# Fitting a minibinder to a Bacteroidota leucine-rich repeat protein

The binder covers a broad, largely helical surface of its target, a leucine-rich repeat (LRR) protein from Bacteroidota. This surface combines aromatic patches with a cluster of lysines and arginines.

Target sequence: MINSAEEFKRLRESESKSEYQRAFTEKASIEICYDILKKYPDLAFWVAQNKTIPIEILYILAEHKNAKVRCMVARKRKIDDFILDKLREDPDEAVRYVLICNTNLSNEKKKLIKTSDSVWLEKQLKEIVENTL

Starting minibinder, 66 residues: SLEELIEVIREFLKKEPKRARDFEKLVDDLLSPDDDDGFTERSKKMIILKVYEDVLPSSVFYYFLQ

In silico complex, binder last:
Amino acid sequence: MINSAEEFKRLRESESKSEYQRAFTEKASIEICYDILKKYPDLAFWVAQNKTIPIEILYILAEHKNAKVRCMVARKRKIDDFILDKLREDPDEAVRYVLICNTNLSNEKKKLIKTSDSVWLEKQLKEIVENTL
Amino acid sequence: SLEELIEVIREFLKKEPKRARDFEKLVDDLLSPDDDDGFTERSKKMIILKVYEDVLPSSVFYYFLQ
């Protein structure tokens, strides 16, 4: 368990694989996640990387200004209808593409993702939906 | 291929050791087996491309987007 923002930063910045893997896999409370985002806003990408991230933190990060952070949210297995609604019309085509590729979204839910502004993205959606029928 | 993209980015990051270390940590995550992430090779490539688009010439970027 990660018990402080400073511990998360140390683990994340470690060159030891066992230590930076702890940053990926160990639980941090909602309060500690907020503290990380406040004290170390540049670490938001790596907070989103954490496999045990509370869904409440994913709700916040889904509205993050940096599309790289929103891509990390879009890849999560535990995304729900609230996150889907936030990201399905995301202005960044890469965020929508990662969401289309998410194997935990049904084809019906993938069809809700906006592709009207991108012929390429529309083609990717059709290909993915057809290959999983 | 994802492996080809990883090698190309390693080459472009040779003069940026802090970013190179961050890249290797991202690769370790993206290549690990993980039930928490809804993940395909396509989405791994897109995440890498999005994060490192600033180090790639446009021609290289679009080559891997295909």

The binder's helix 2 lies against target Tyr20, Phe24, Phe45 and Trp46. The acidic loop that follows meets target Lys51, Arg75, Lys76 and Arg77, and helix 3 covers target Ala94, Tyr97 and Val98.

All structures and binding changes here are computed predictions, unconfirmed by measurement. Each mutant is built on, and compared with, the best design so far, called the baseline.

## 1. L30D+V51E

Engagement of the target is predicted to wane with L30D+V51E. In helix 3, Val51 rests against target Phe45 and Lys68; Glu51 gains a salt bridge to the lysine but leaves the ring. In helix 2, Leu30 only grazes target Arg75, while Asp30 makes a backbone hydrogen bond with target Lys51. Binder Asp29 also loses target Gln49. The new polar contacts may not repay these losses, and both swaps are dropped.

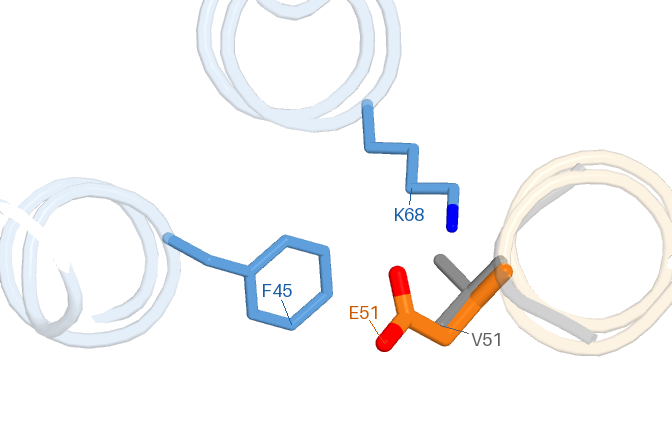
V51E beside target Phe45 and Lys68, with the old side chain gray, the new one orange and target residues blue. These views use one predicted model apiece and draw its polar contacts as dashes; some don't hold up in repeat predictions, and the text doesn't count them.

## 2. I9A

According to the structural model, I9A increases binding. Neither isoleucine nor alanine at this helix 1 position makes steady contact with the target. Binder Asp36 gains a salt bridge to target Lys78, but the contacts do not explain how the swap helps. Ala9 joins the baseline.

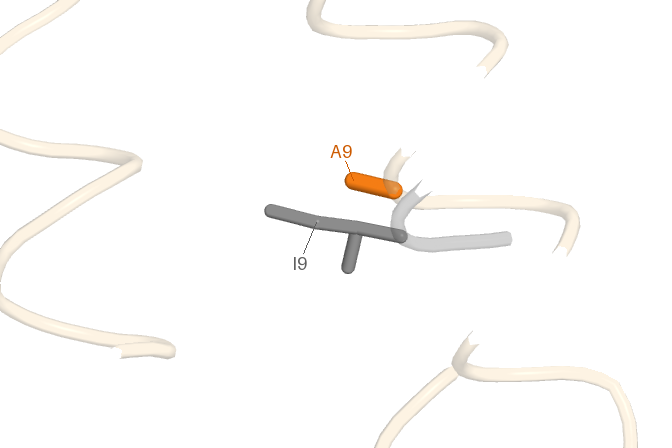
I9A, with no target residue close enough to draw.

## 3. L26Q+D37E+G38S+I47A

With these swaps, the modelled complex forms far less readily. In the baseline loop, Asp37 pairs with target Lys51 and Arg75, and Gly38 bonds backbone to backbone with target Arg75 and Thr103. Glu37 and Ser38 keep no steady contact. In helix 3, Ala47 gives up isoleucine's packing against target Arg75, while Gln26 in helix 2 adds target Trp46. Loop detachment is a plausible cause, though no swap is isolated. The baseline stays.

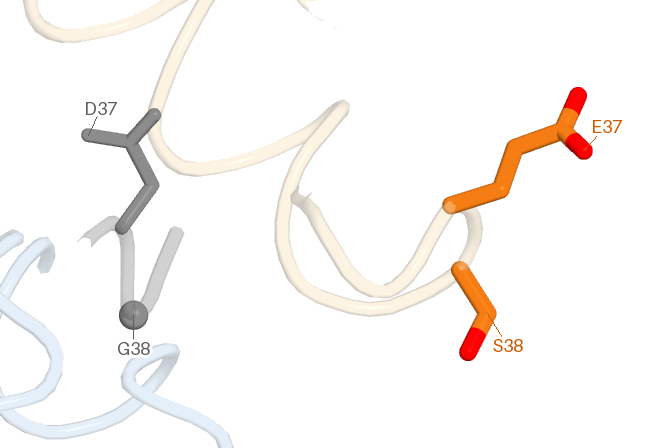
G38S and D37E, with the old binder laid onto the new pose and no target residue near enough to draw.

## 4. K25N+G38Q+M46L+V51A

Predicted binding worsens sharply with this mutant. Lys25 in helix 2 hydrogen-bonds to the backbone of target Arg12 and Ser14, whereas the shorter Asn25 bonds to target Gln49. Gln38 loses glycine's backbone bonds. In helix 3, Leu46 no longer reaches target Trp120, and Ala51 releases target Lys68. The damage may be shared among several sites, and none of these swaps is kept.

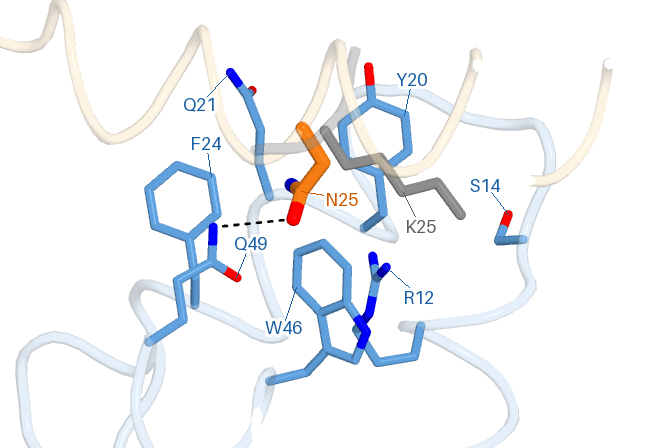
K25N among target Arg12, Ser14, Tyr20, Phe24 and Gln49.

## 5. F39T+M46R

Computationally, the binder carrying F39T+M46R binds more favorably than the baseline. Thr39 in the loop touches target Arg75, as phenylalanine does. Arg46 keeps methionine's contacts with target Ala94 and Tyr97 but loses Val98 and Trp120. Target Lys51 trades a salt bridge with binder Asp37 for one with Asp34. These contacts do not readily explain the gain. Both swaps are carried forward.

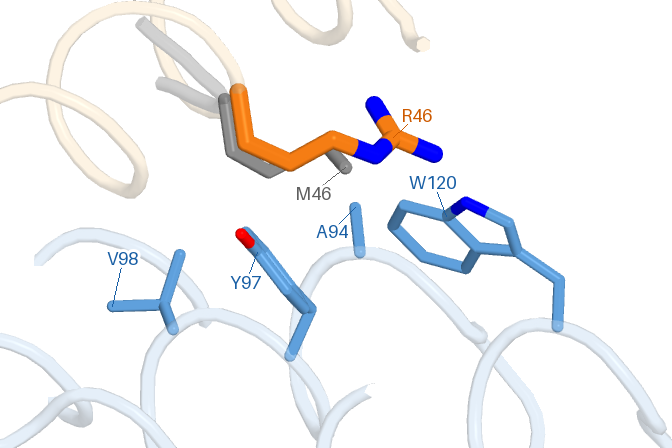
M46R with target Ala94, Tyr97, Val98 and Trp120.

## 6. S32D+G38D+R46K+L65I

Modelled engagement of the target falls steeply in this mutant. Asp32 in the loop replaces a backbone hydrogen bond to target Lys51 with a salt bridge, and Lys46 and Ile65 keep their predecessors' partners. However, Asp38 loses the backbone bond to target Arg75, and binder Asp36 loses its backbone pairing with target Arg77. Extra negative charge apparently cannot make up for a poorly seated loop, even beside a basic surface. The baseline stands.

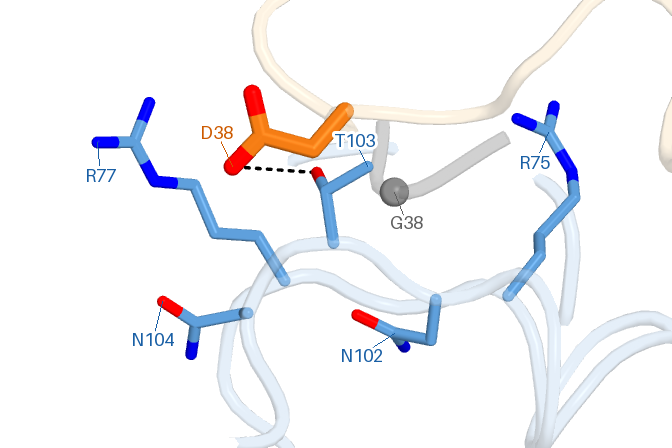
G38D with target Arg75, Arg77 and Thr103.

## 7. K44N

The model indicates that K44N decreases binding. Neither residue at this helix 3 position has a steady target partner, yet the loop's contacts shift: binder Ser32 and Asp34 release target Lys51, while Asp35 pairs with target Lys51 and Arg75. The effect seems indirect, and its cause is unclear. Lys44 stays.

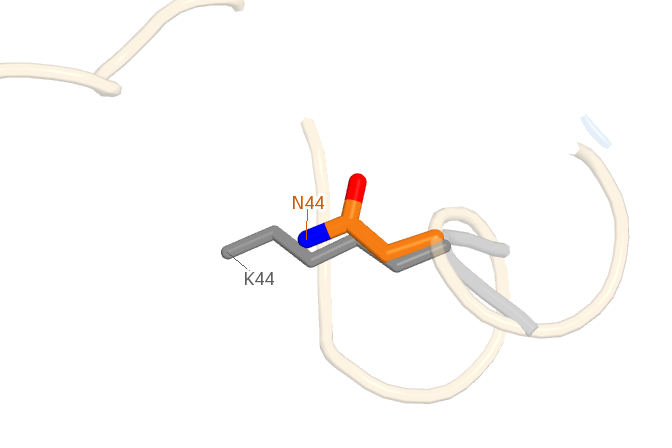
K44N, with no target residue within drawing range.

## 8. R21K

Upon R21K, the complex is predicted to form about as readily. Lys21 in helix 2 keeps arginine's salt bridge to target Glu15, though not its packing there. This suggests that the positive charge matters more than the group carrying it. The baseline retains Arg21.

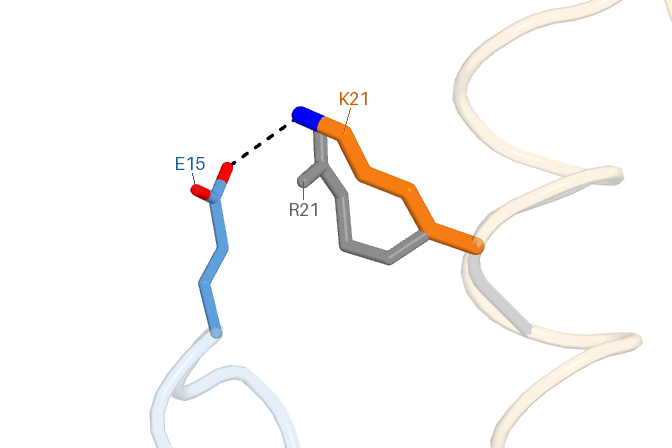
R21K beside target Glu15.

## 9. L26M+G38F

Computed binding with L26M+G38F worsens greatly. Met26 preserves leucine's contact with target Phe45 and adds Trp46. Phe38 keeps a backbone hydrogen bond with target Thr103 but loses the one with Arg75. A bulky ring may prevent the close approach that backbone pairing needs, although methionine could also contribute. Neither swap is kept.

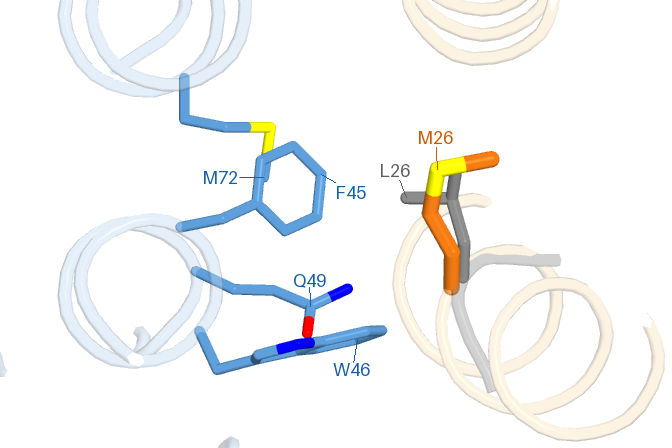
L26M with target Phe45, Trp46, Gln49 and Met72.

## 10. D22W+D28F+D36E+T40M

Computationally, this mutant binds far less favorably than the baseline. It cannot be placed reliably on the target, so its contacts are unknown. In the baseline, Asp22 pairs with target Arg12, Asp28 hydrogen-bonds to target Tyr20, and Asp36 engages target Lys76 and Arg77. Thr40 in the loop just brushes target Cys101 and Thr103. Disturbing several polar anchors while adding bulk may be too much at once. The baseline is unchanged.

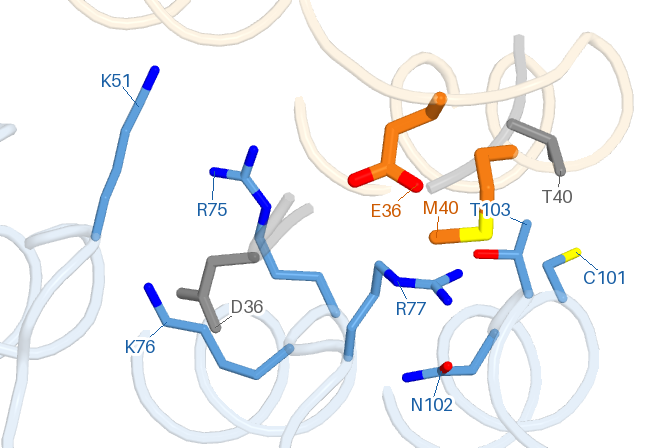
D36E and T40M, laid onto the earlier design's pose, near target Lys51, Lys76, Arg77, Cys101 and Thr103.

## 11. D28Y+G38F

Predicted engagement wanes markedly with D28Y+G38F. Tyr28 in helix 2 exchanges aspartate's hydrogen bond to target Tyr20 for one to Gln21, and also touches target Lys17. Phe38 leans on target Arg77 but again lacks the backbone bond to Arg75. That recurring loss casts suspicion on Phe38 without isolating it. Both swaps are discarded.

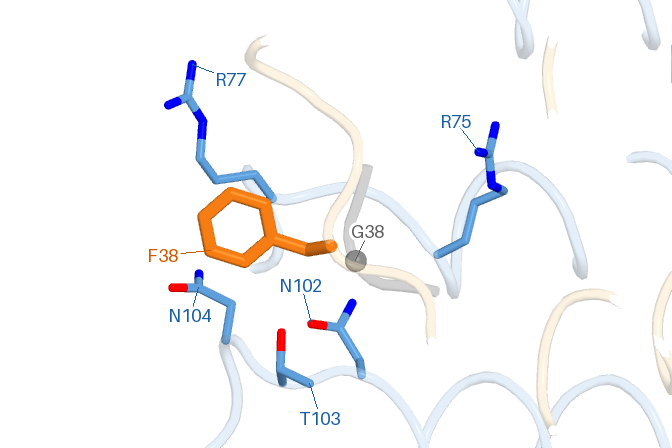
G38F near target Arg75, Arg77 and Thr103.

## 12. D28E+G38A+T39E+S58E

According to the structural model, this combination increases binding. The longer Glu28 keeps the hydrogen bond to target Tyr20, adds another to Gln21, forms a salt bridge with Lys17 and touches Phe24. Ala38 preserves glycine's backbone bonds while nestling against target Arg77 and Thr103. Glu39 turns simple contact with target Arg75 into a salt bridge. Position 58 in helix 4 has no steady partner before or after.

Better charge pairing around an intact loop is a likely explanation, but no single swap can be credited. This mutant becomes the baseline.

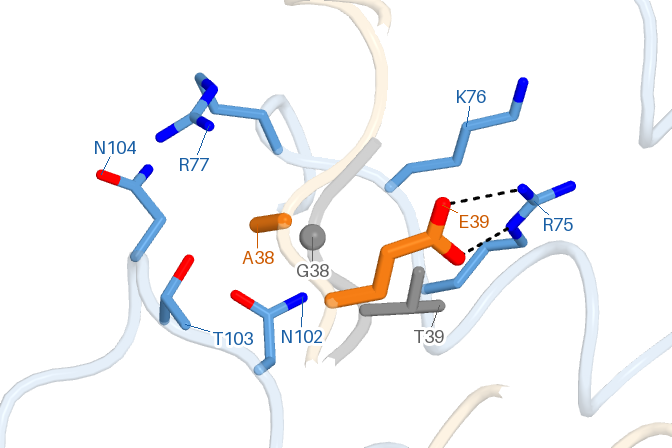
G38A and T39E with target Arg75, Lys76, Arg77 and Thr103.

## 13. A38T

Upon A38T, the modelled complex forms much less readily. Thr38 loses alanine's backbone bonds and only skims target Cys101 and Thr103. Nearby, binder Asp36 loses its backbone pairing with target Arg77 and its salt bridge to Lys78. This lone swap isolates position 38, and suggests that a branched side chain is already too large for the loop to settle. Ala38 stays.

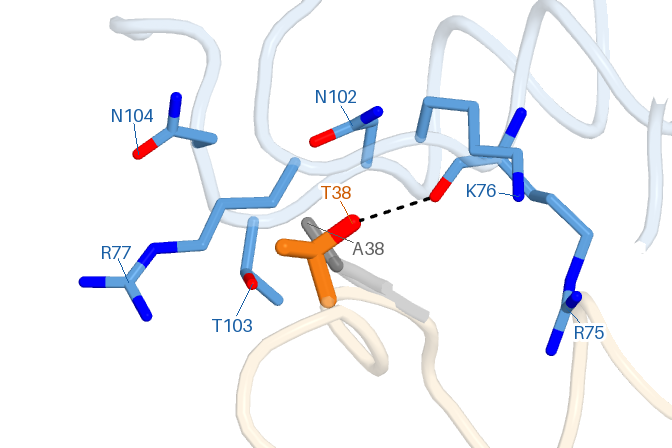
A38T beside target Arg75, Arg77 and Thr103.

## 14. K25F+V51E

Binding with K25F+V51E is expected to worsen greatly. Phe25 still touches target Tyr20, but its ring cannot donate lysine's hydrogen bonds to the backbone of target Arg12 and Ser14. Glu51 retains target Phe45 and a backbone bond with Lys68, this time without a salt bridge. Binder Arg21 and Glu28 also lose their bonds to target Glu15 and Tyr20, respectively, hinting that helix 2 sits less well. Neither swap is adopted.

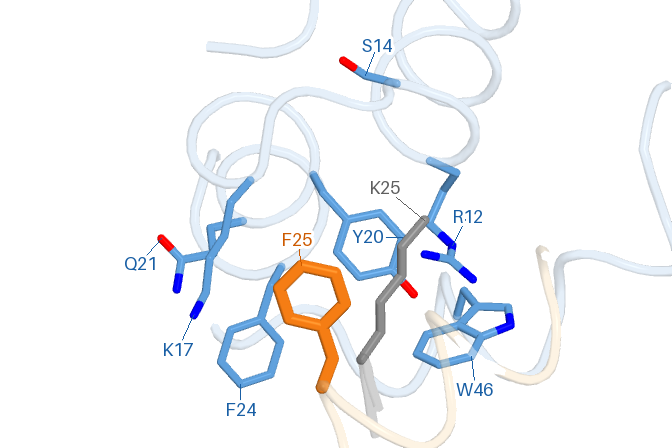
K25F among target Arg12, Ser14, Tyr20 and Trp46.

## 15. L65V

Computationally, the L65V mutant binds comparably to the baseline. Leucine and valine at this helix 4 position both rest against target Trp120, so the smaller hydrophobic side chain appears sufficient. The baseline keeps Leu65.

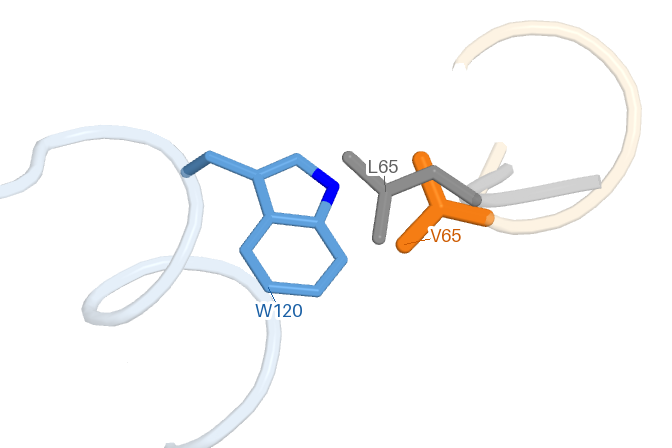
L65V beside target Trp120.

## 16. R21K+E28D+L30F+R46M

Engagement by this mutant wanes in the prediction. Lys21 keeps the salt bridge to target Glu15, Phe30 makes fuller contact with target Arg75, and Met46 regains target Val98 and Trp120. Asp28, however, holds only target Tyr20, giving up Lys17, Gln21 and Phe24. Glutamate's reach may be worth more than the added hydrophobic contact, though the swaps are not separated. The baseline stands.

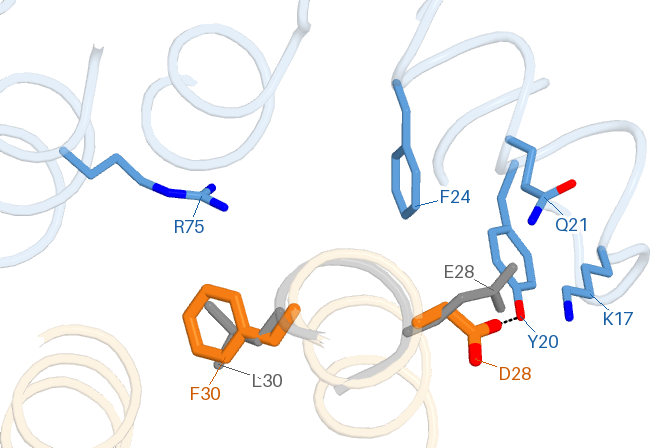
E28D and L30F with target Lys17, Tyr20, Gln21, Phe24 and Arg75.

## 17. D37F+K50S

In the structural model, D37F+K50S strongly decreases binding. Phe37 lies against target Lys51, Arg75 and Lys76 but cannot form aspartate's salt bridges with them. In helix 3, Ser50 loses lysine's salt bridge to target Asp92 and makes only glancing contact with Lys68 and Ala94. Lost charge pairing at either site, or both, probably explains the drop. Neither swap is kept.

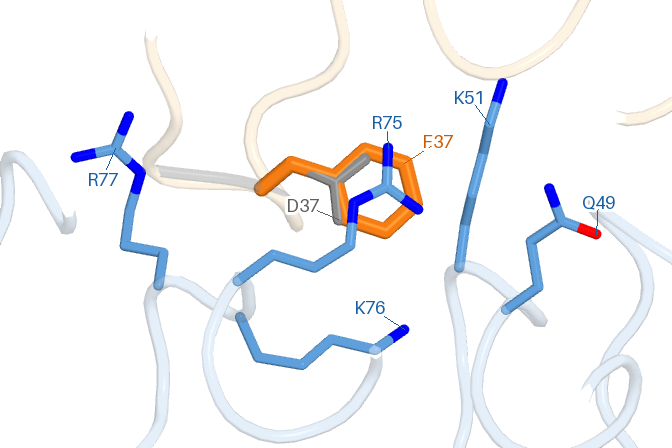
D37F with target Lys51, Arg75, Lys76 and Arg77.

## The resulting design

The best design is mutant 12, which is predicted to bind far better than the start and differs from it by I9A+D28E+G38A+F39E+M46R+S58E.

Final sequence: SLEELIEVAREFLKKEPKRARDFEKLVEDLLSPDDDDAETERSKKRIILKVYEDVLPESVFYYFLQ

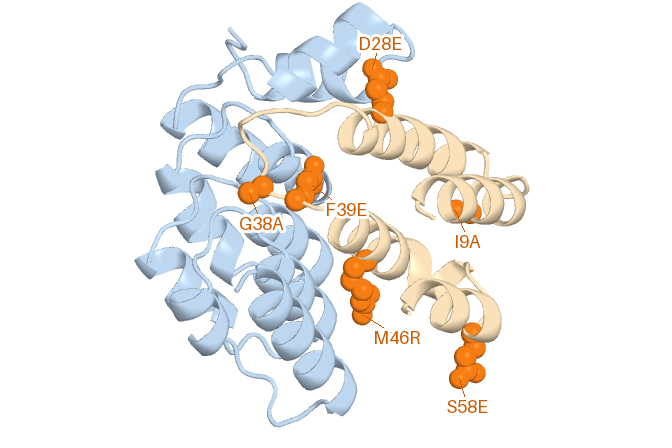
The whole final complex, with the target pale blue, the binder pale orange and side chains that differ from the start as orange spheres.

## What this target wants from a binder

The predictions favor an acidic loop seated closely on the target's basic cluster, with binder Asp36, Asp37 and Glu39 supplying salt bridges. At position 38, glycine or alanine preserves backbone pairing with target Arg75 and Thr103. Every mutant with a larger residue there fares far worse, although only threonine is tested alone.

On helix 2, the favored design has Asp22 facing target Arg12, Lys25 donating hydrogen bonds to the target backbone, Glu28 reaching target Lys17, Tyr20 and Gln21, and Asp29 meeting the basic cluster. Either arginine or lysine serves at position 21. On helix 3, it keeps Lys50 opposite target Asp92, while hydrophobic Val51 joins binder Leu26 against target Phe45. Leucine or valine at position 65 suits target Trp120.

The models argue against crowding the loop, replacing charged anchors with aromatic rings, or placing glutamate at position 51, though much of this evidence comes from combined swaps. They also favor Ala9 over isoleucine and Lys44 over asparagine, so binder positions without a steady target contact deserve attention too.